The binder covered a patch of helices, loops and strand on a rhodanese domain-containing protein from the Parcubacteria group, a surface where hydrophobic side chains lay among charged ones. It was a 91-residue minibinder that presented two helices to this patch. All structures and binding outcomes here came from computation, not measurement.

Target sequence: MNSRQAYLQLRTHLLDCNMMEVTPQRLKEEVEKGTSMSIVDLQDAHEYEHSHIPGAVNIEFEKFEVEYTDILRDKDQTIVLYGEYDELGKGSESASTLEAAGYTKVGRVVGGLMGWKEAGYPTDGGRES

Starting binder: SREERELEAAIAELTQILAESDELLEFLSASLQNNEDDVAAEGGNAPPEAEAAVRQSRRNVAELQQFMQGLLALREEVERRLREARRRNNQ

The two are predicted to dock like this:
């Protein structure tokens, strides 16, 4: 492995380690405290409309690379991202994109929307049908 | 010579990687400062995850710095080889 490849692997590793992991419980606490933050829901728009974390804005994962700059204008604001489930890493992938673009306070919600619901917290959106 | 050109190219590549590493170090240092500021704002009552973030940020900076020291040492060795090659080829 040459020096360029070693650097790129290290950079990826360090950015992943730099990312915040935010539990639903911690997120709930920060929202109740009035902490200034952006909560970003990566679900498809119809899933977002059905059910999402209160206060979240929607940026669909498949459109994230095109849309985030118009929506997330403050690179120093705390930004936490989530999808329906976090096991596939959509939150982590989008957070890594933001870190690479110079966003300094980026994290993901552990367990995504499902983790939020399993913690017993309410969601916003349309009818549950 | 081919040897000299290859050594010069290696030095240029290492120099570019070091410049990129320095930009990453600035970013990680800013993240470390943010995490330290968050702990300081809590006045000794910082939650355990805030303390853990500081520790992780320190490790990230230290790991990058260690990598950069290795690159600096490698570049010095390649520069030494280039000087030797230039002396041989000037006879």
């Amino acid at each position: 492995m040459n020096s360029r490849q070693a650097y790129l692997q290290l950079r990826t590793h360090l950015l992943d380690c730099n990312m915040m992991e935010v539990t639903p419980q911690r997120l709930k606490e920060e929202v109740e405290k009035g902490t200034s933050m952006s909560i970003v829901d990566l679900q498809d728009a119809h899933e977002y409309e059905h059910s999402h974390i209160p206060g979240a804005v929607n940026i669909e994962f498949e459109k994230f690379e095109v849309e985030y700059t118009d929506i997330l204008r403050d690179k120093d604001q705390t930004i936490v991202l989530y999808g329906e489930y976090d096991e596939l890493g959509k939150g982590s992938e989008s957070a890594s994109t933001l870190e690479a673009a110079g966003y300094t306070k980026v994290g993901r919600v552990v367990g995504g929307l499902m983790g939020w619901k399993e913690a017993g917290y309410p969601t916003d959106g349309g009818r549950e049908s | 010579s081919r040897e000299e050109r290859e050594l010069e190219a290696a030095i240029a590549e290492l120099t570019q990687i070091l410049a990129e590493s320095d930009e990453l170090l600035e970013f990680l240092s800013a993240s470390l400062q943010n995490n330290e500021d968050d702990v300081a704002a809590e006045g000794g009552n910082a939650p355990p995850e805030a303390e853990a973030a500081v520790r992780q940020s320190r490790r990230n900076v230290a790991e990058l710095q260690q990598f950069m020291q290795g690159l600096l040492a490698l570049r010095e060795e390649v520069e030494r080889r280039l000087r030797e090659a230039r002396r041989r080829n000037n006879q």

The first mutant was L28I/E49K. In binder helix 1, L28 rested against target L14 and N18, while E49 in helix 2 formed a salt bridge with target R26. The pair probably left the binder holding the target far less tightly. I28 kept only the N18 contact, and K49 found no stable partner. Branching near the backbone may have cost reach, and lysine may have been repelled by the arginine. The starting design remained the running best.

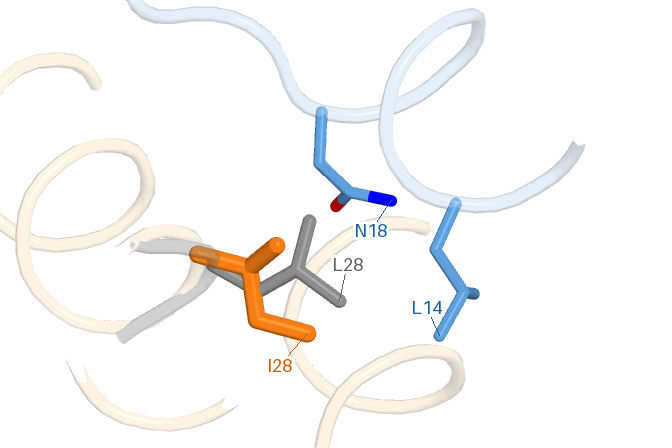
L28I beside target L14 and N18, with the old binder overlaid on the new pose, the old side chain gray, the new one orange and target residues blue. Throughout, dashed lines are the polar contacts of just the one model drawn; the text goes by what most predictions agree on, which may be fewer bonds.

N34Y/A41S changed helix 1, where N34 grazed target T104 and K105 and A41 had no regular partner. Relative to the running best, it was likely beneficial for binding, and both substitutions were carried forward. Y34 lay against target M20 and V22, and S41 hydrogen-bonded to target R26. Either the ring's hydrophobic coverage or the new bond could have helped. Binder E49 lost its salt bridge here too, suggesting that it was dispensable.

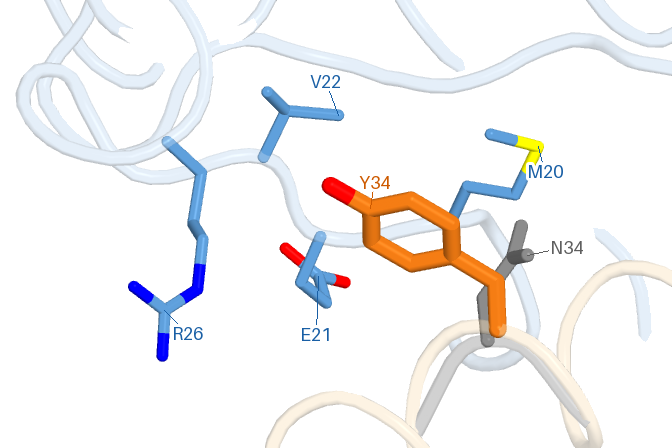
N34Y near target M20, E21, V22 and R26, with the old binder overlaid on the new pose.

Q16E/L24W altered Q16, which brushed target R4, and L24, which sat among target Y7, R11, L15 and E99, both in helix 1. Put simply, this binder was predicted to stick much less tightly. It could not be placed reliably on the target. Tryptophan may have been too bulky for the leucine's space, though the added charge could also have mattered.

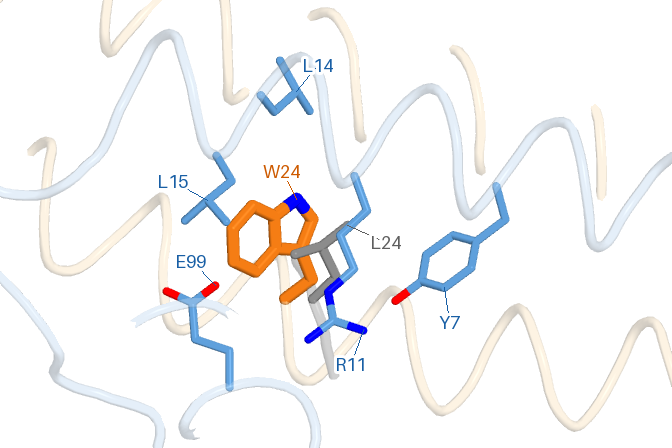
L24W among target Y7, R11, L14, L15 and E99.

Next came D38E/S57G. In helix 1, D38 by now formed a salt bridge with target R26, and in helix 2, S57 hydrogen-bonded to target N18. According to the prediction, this mutant bound better than the running best, and it took over that role. E38 kept the bridge and also leaned against R26, while G57 only skimmed N18. Glutamate's extra reach may have suited the arginine, or glycine may have relieved crowding.

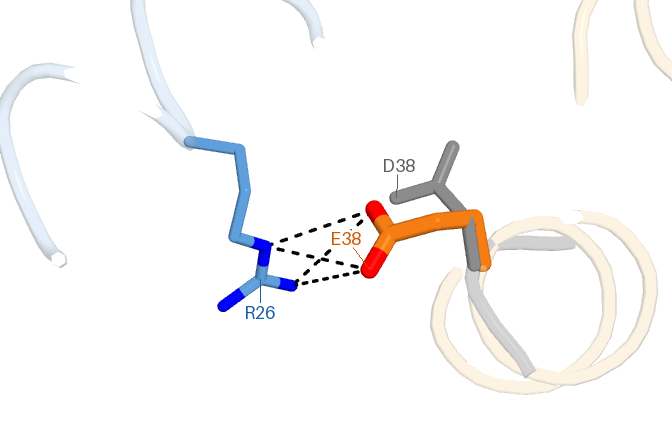
D38E beside target R26.

E36L/G57S replaced E36, a helix 1 residue with no lasting target contact, and restored serine where G57 skimmed target N18. Taken together, the substitutions appeared in the model to disfavor binding strongly. L36 had no partner and S57 hardly met N18, so the local contacts offered little explanation. Elsewhere, binder L24 lost target Y7, and binder Y34 lost target V22.

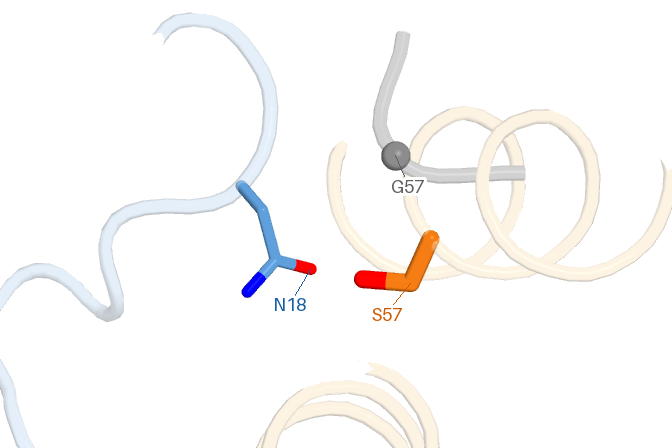
G57S beside target N18.

S21A/E63D changed S21 in helix 1, which just reached target Y7, and E63 in helix 2, which lay against target L10. The computed verdict was a probable wash, and neither substitution was kept. A21 settled onto Y7, while the shorter D63 lost L10. A gain may have offset a loss, or neither contact mattered much.

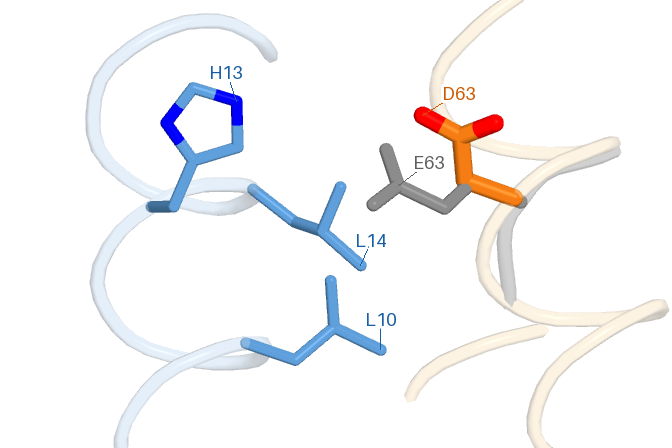
E63D near target L10, H13 and L14.

E26Q/E38Y replaced E26, a helix 1 residue grazing target T104, and E38, the partner of target R26. It probably left the binder with a much weaker grip. Q26 made no steady contact, and Y38 rested on target T23. Although binder Y34 now touched R26, a neutral ring presumably could not replace the lost charge pair.

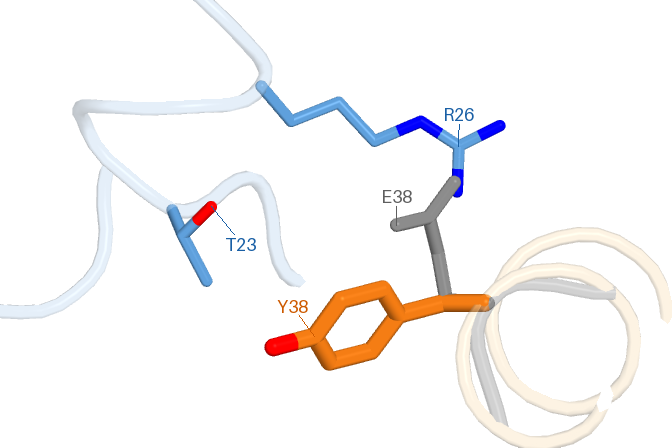
E38Y beside target T23 and R26.

N35D/N60D turned two amides into acids. N35 in helix 1 hydrogen-bonded to the backbone of target M19 and E21, while N60 in helix 2 touched target L14 and hydrogen-bonded to target N18. Compared with the running best, the pair was likely very detrimental to binding. No trustworthy bound arrangement emerged. Asparagine's side chain can donate hydrogen bonds and aspartate's cannot, which may have mattered at either site.

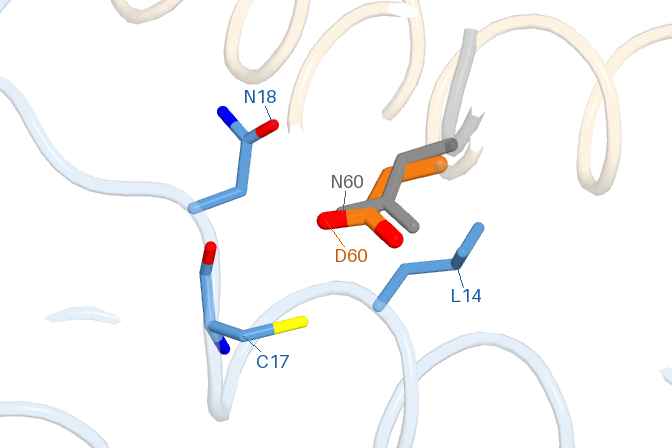
N60D near target L14, C17 and N18, with the mutant overlaid on the earlier pose.

F27T/G57N changed F27, whose ring extended from helix 1 to target L15, E99, T104 and V106, and G57, which lay near target N18. In short, the binder was expected to stick far less tightly. T27 retained only E99, and N57 merely brushed target C17 and N18. Threonine was plausibly too small to fill the ring's place, though N57 may have contributed.

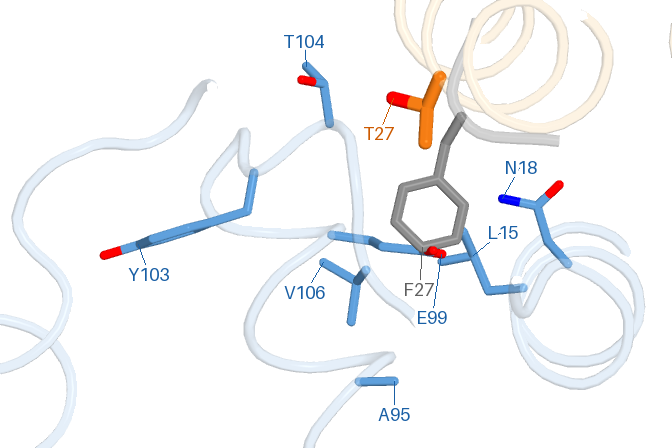
F27T with surrounding target residues, including L15, E99, T104 and V106.

In S31V/E38D, the old S31 in helix 1 nestled against target M19 and M20, and E38 paired with target R26. The prediction had this mutant binding far worse than the running best. Its position on the target was uncertain. Earlier designs had accommodated D38, so the stronger suspect was valine, which is bulkier than serine and lacks its hydroxyl.

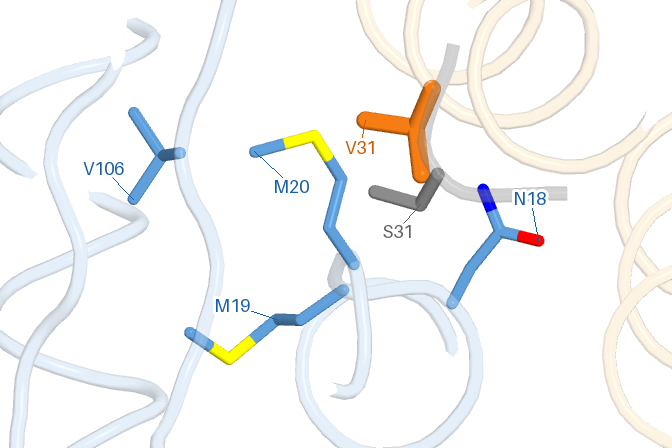
S31V among target N18, M19, M20 and V106.

S31D/F67S replaced the same serine beside the target's methionines, along with F67 in helix 2, which covered target A6, Y7 and L10. As a pair, these appeared to disfavor binding heavily in the calculation. There was no dependable pose to inspect. Burying a charge and removing a hydrophobic ring were both plausible causes.

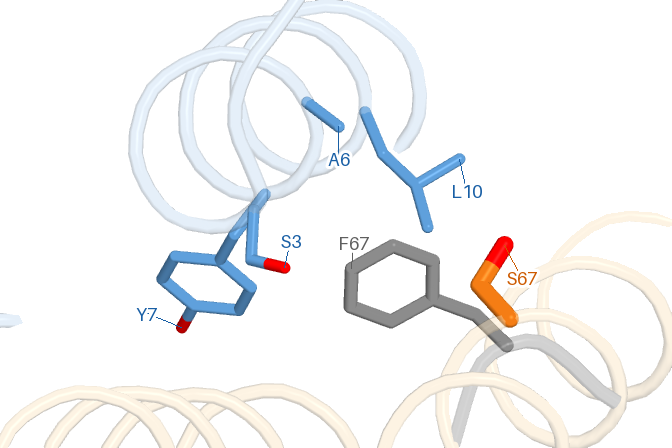
F67S near target S3, A6, Y7 and L10, with the mutant overlaid on the earlier pose.

I17E/L24F altered two helix 1 residues: I17, against target S3, R4 and Y7, and L24, against target Y7, R11, L15 and E99. The modelled result was a probable impairment, and a large one. E17 hydrogen-bonded to S3 but gave up R4 and Y7, while F24 gained target L14 and also lost Y7. Uncovering that tyrosine may have outweighed the new contacts.

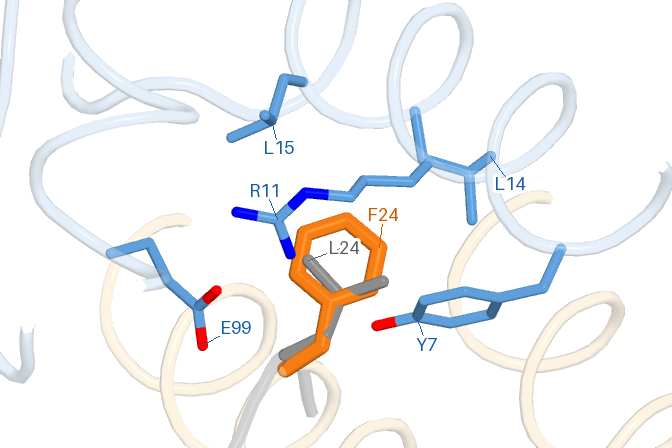
L24F among target Y7, R11, L14, L15 and E99.

L24R/N35Y changed that same leucine, seated by target Y7 and R11, and N35, which bonded to the target backbone at M19 and E21. It probably left the binder attached far less tightly. The model found no convincing placement. Arginine may have been repelled by R11, and tyrosine may have been too large to reproduce the amide's bonds.

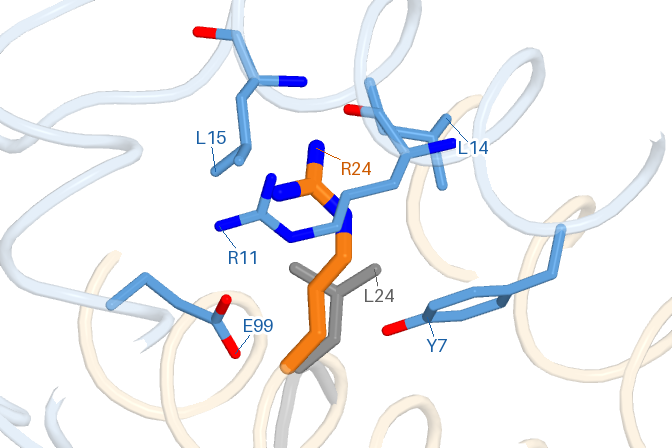
L24R near target Y7, R11, L14, L15 and E99, with the mutant overlaid on the earlier pose.

F27A/Y34K exchanged two binder rings, F27 on target L15, E99, T104 and V106, and Y34 on target M20 and V22. Against the running best, it was likely very harmful to binding. A27 held no stable contact, and K34 only grazed target T104 and K105. Lost hydrophobic coverage at either site could account for the result.

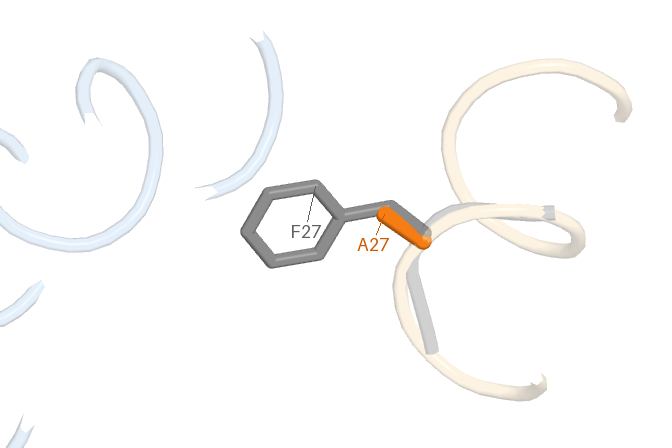
F27A, with the old binder overlaid on the new pose.

E20P/F27Y replaced E20 in helix 1, which paired with target R4 and touched target Y7, and added a hydroxyl to the ring contacting target L15, E99, T104 and V106. Simply put, the predicted hold on the target became much looser. P20 kept Y7 but lost the salt bridge. Y27 hydrogen-bonded to E99 but left T104 and V106. Proline may have strained the helix, so tyrosine's own effect remained unclear.

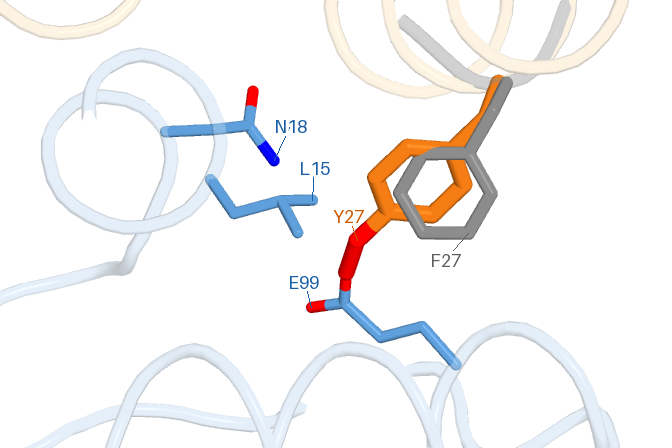
F27Y near target L15, N18 and E99, with the old binder overlaid on the new pose.

S31Y/L64M changed S31, tucked against target M19 and M20, and L64 in helix 2, which met target L14. According to the prediction, this mutant bound much worse than the running best. Its bound geometry was unresolved. As with valine and aspartate, position 31 may have lacked room for the larger residue, although each had arrived with a second substitution.

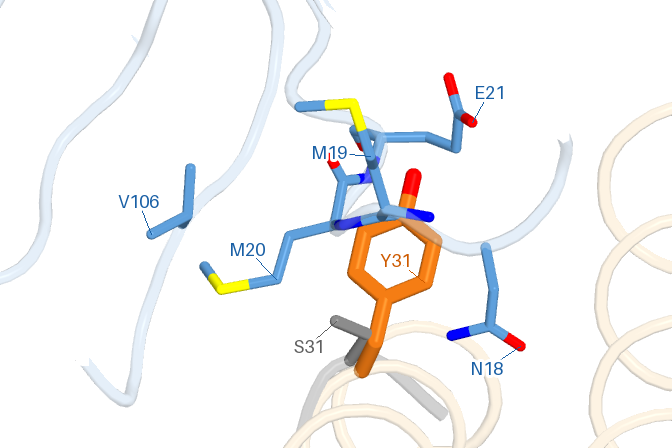
S31Y near target N18, M19, M20, E21 and V106, with the mutant overlaid on the earlier pose.

The best design overall carried N34Y/D38E/A41S/S57G. It had a confidently modelled interface and was predicted to bind better than the start.

Final binder: SREERELEAAIAELTQILAESDELLEFLSASLQYNEDEVASEGGNAPPEAEAAVRQGRRNVAELQQFMQGLLALREEVERRLREARRRNNQ

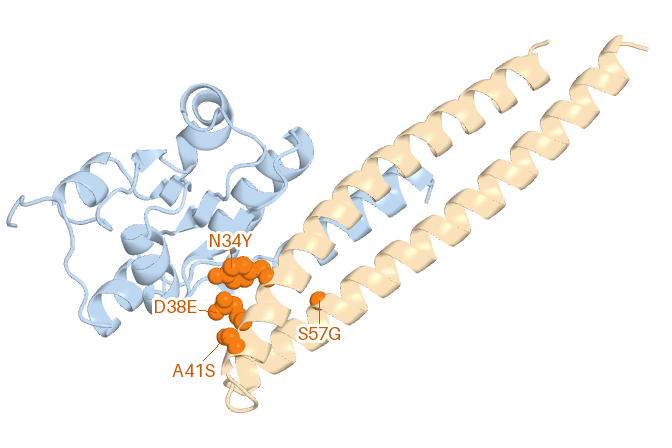
The final complex, with the target pale blue, the binder pale orange and side chains that differ from the start as orange spheres.

For this target, the predictions favored a hydrophobic stripe along binder helix 1: aliphatic I17 and L24 around target Y7, L28 on target L14, F27 against target L15 and V106, and Y34 over target M20 and V22. Helix 2 added L64 and F67 against the target helix bearing Y7, L10 and L14. Around this core, the preferred design set acidic E20 and E38 opposite target R4 and R26, and used neutral amides at binder positions 35 and 60 for hydrogen bonds. It kept small residues at binder positions 31 and 57, near target N18 to M20. Binder S41 was retained but was not among the final contacts.

Because substitutions came in pairs, each positional preference remained an inference. With that caveat, the predictions favored a binder that avoided rings or positive charge at 24, small side chains at 27, anything larger than serine at 31, acids in place of the two amides, proline in the contact helix, and the loss of the acid facing target R26 from position 38.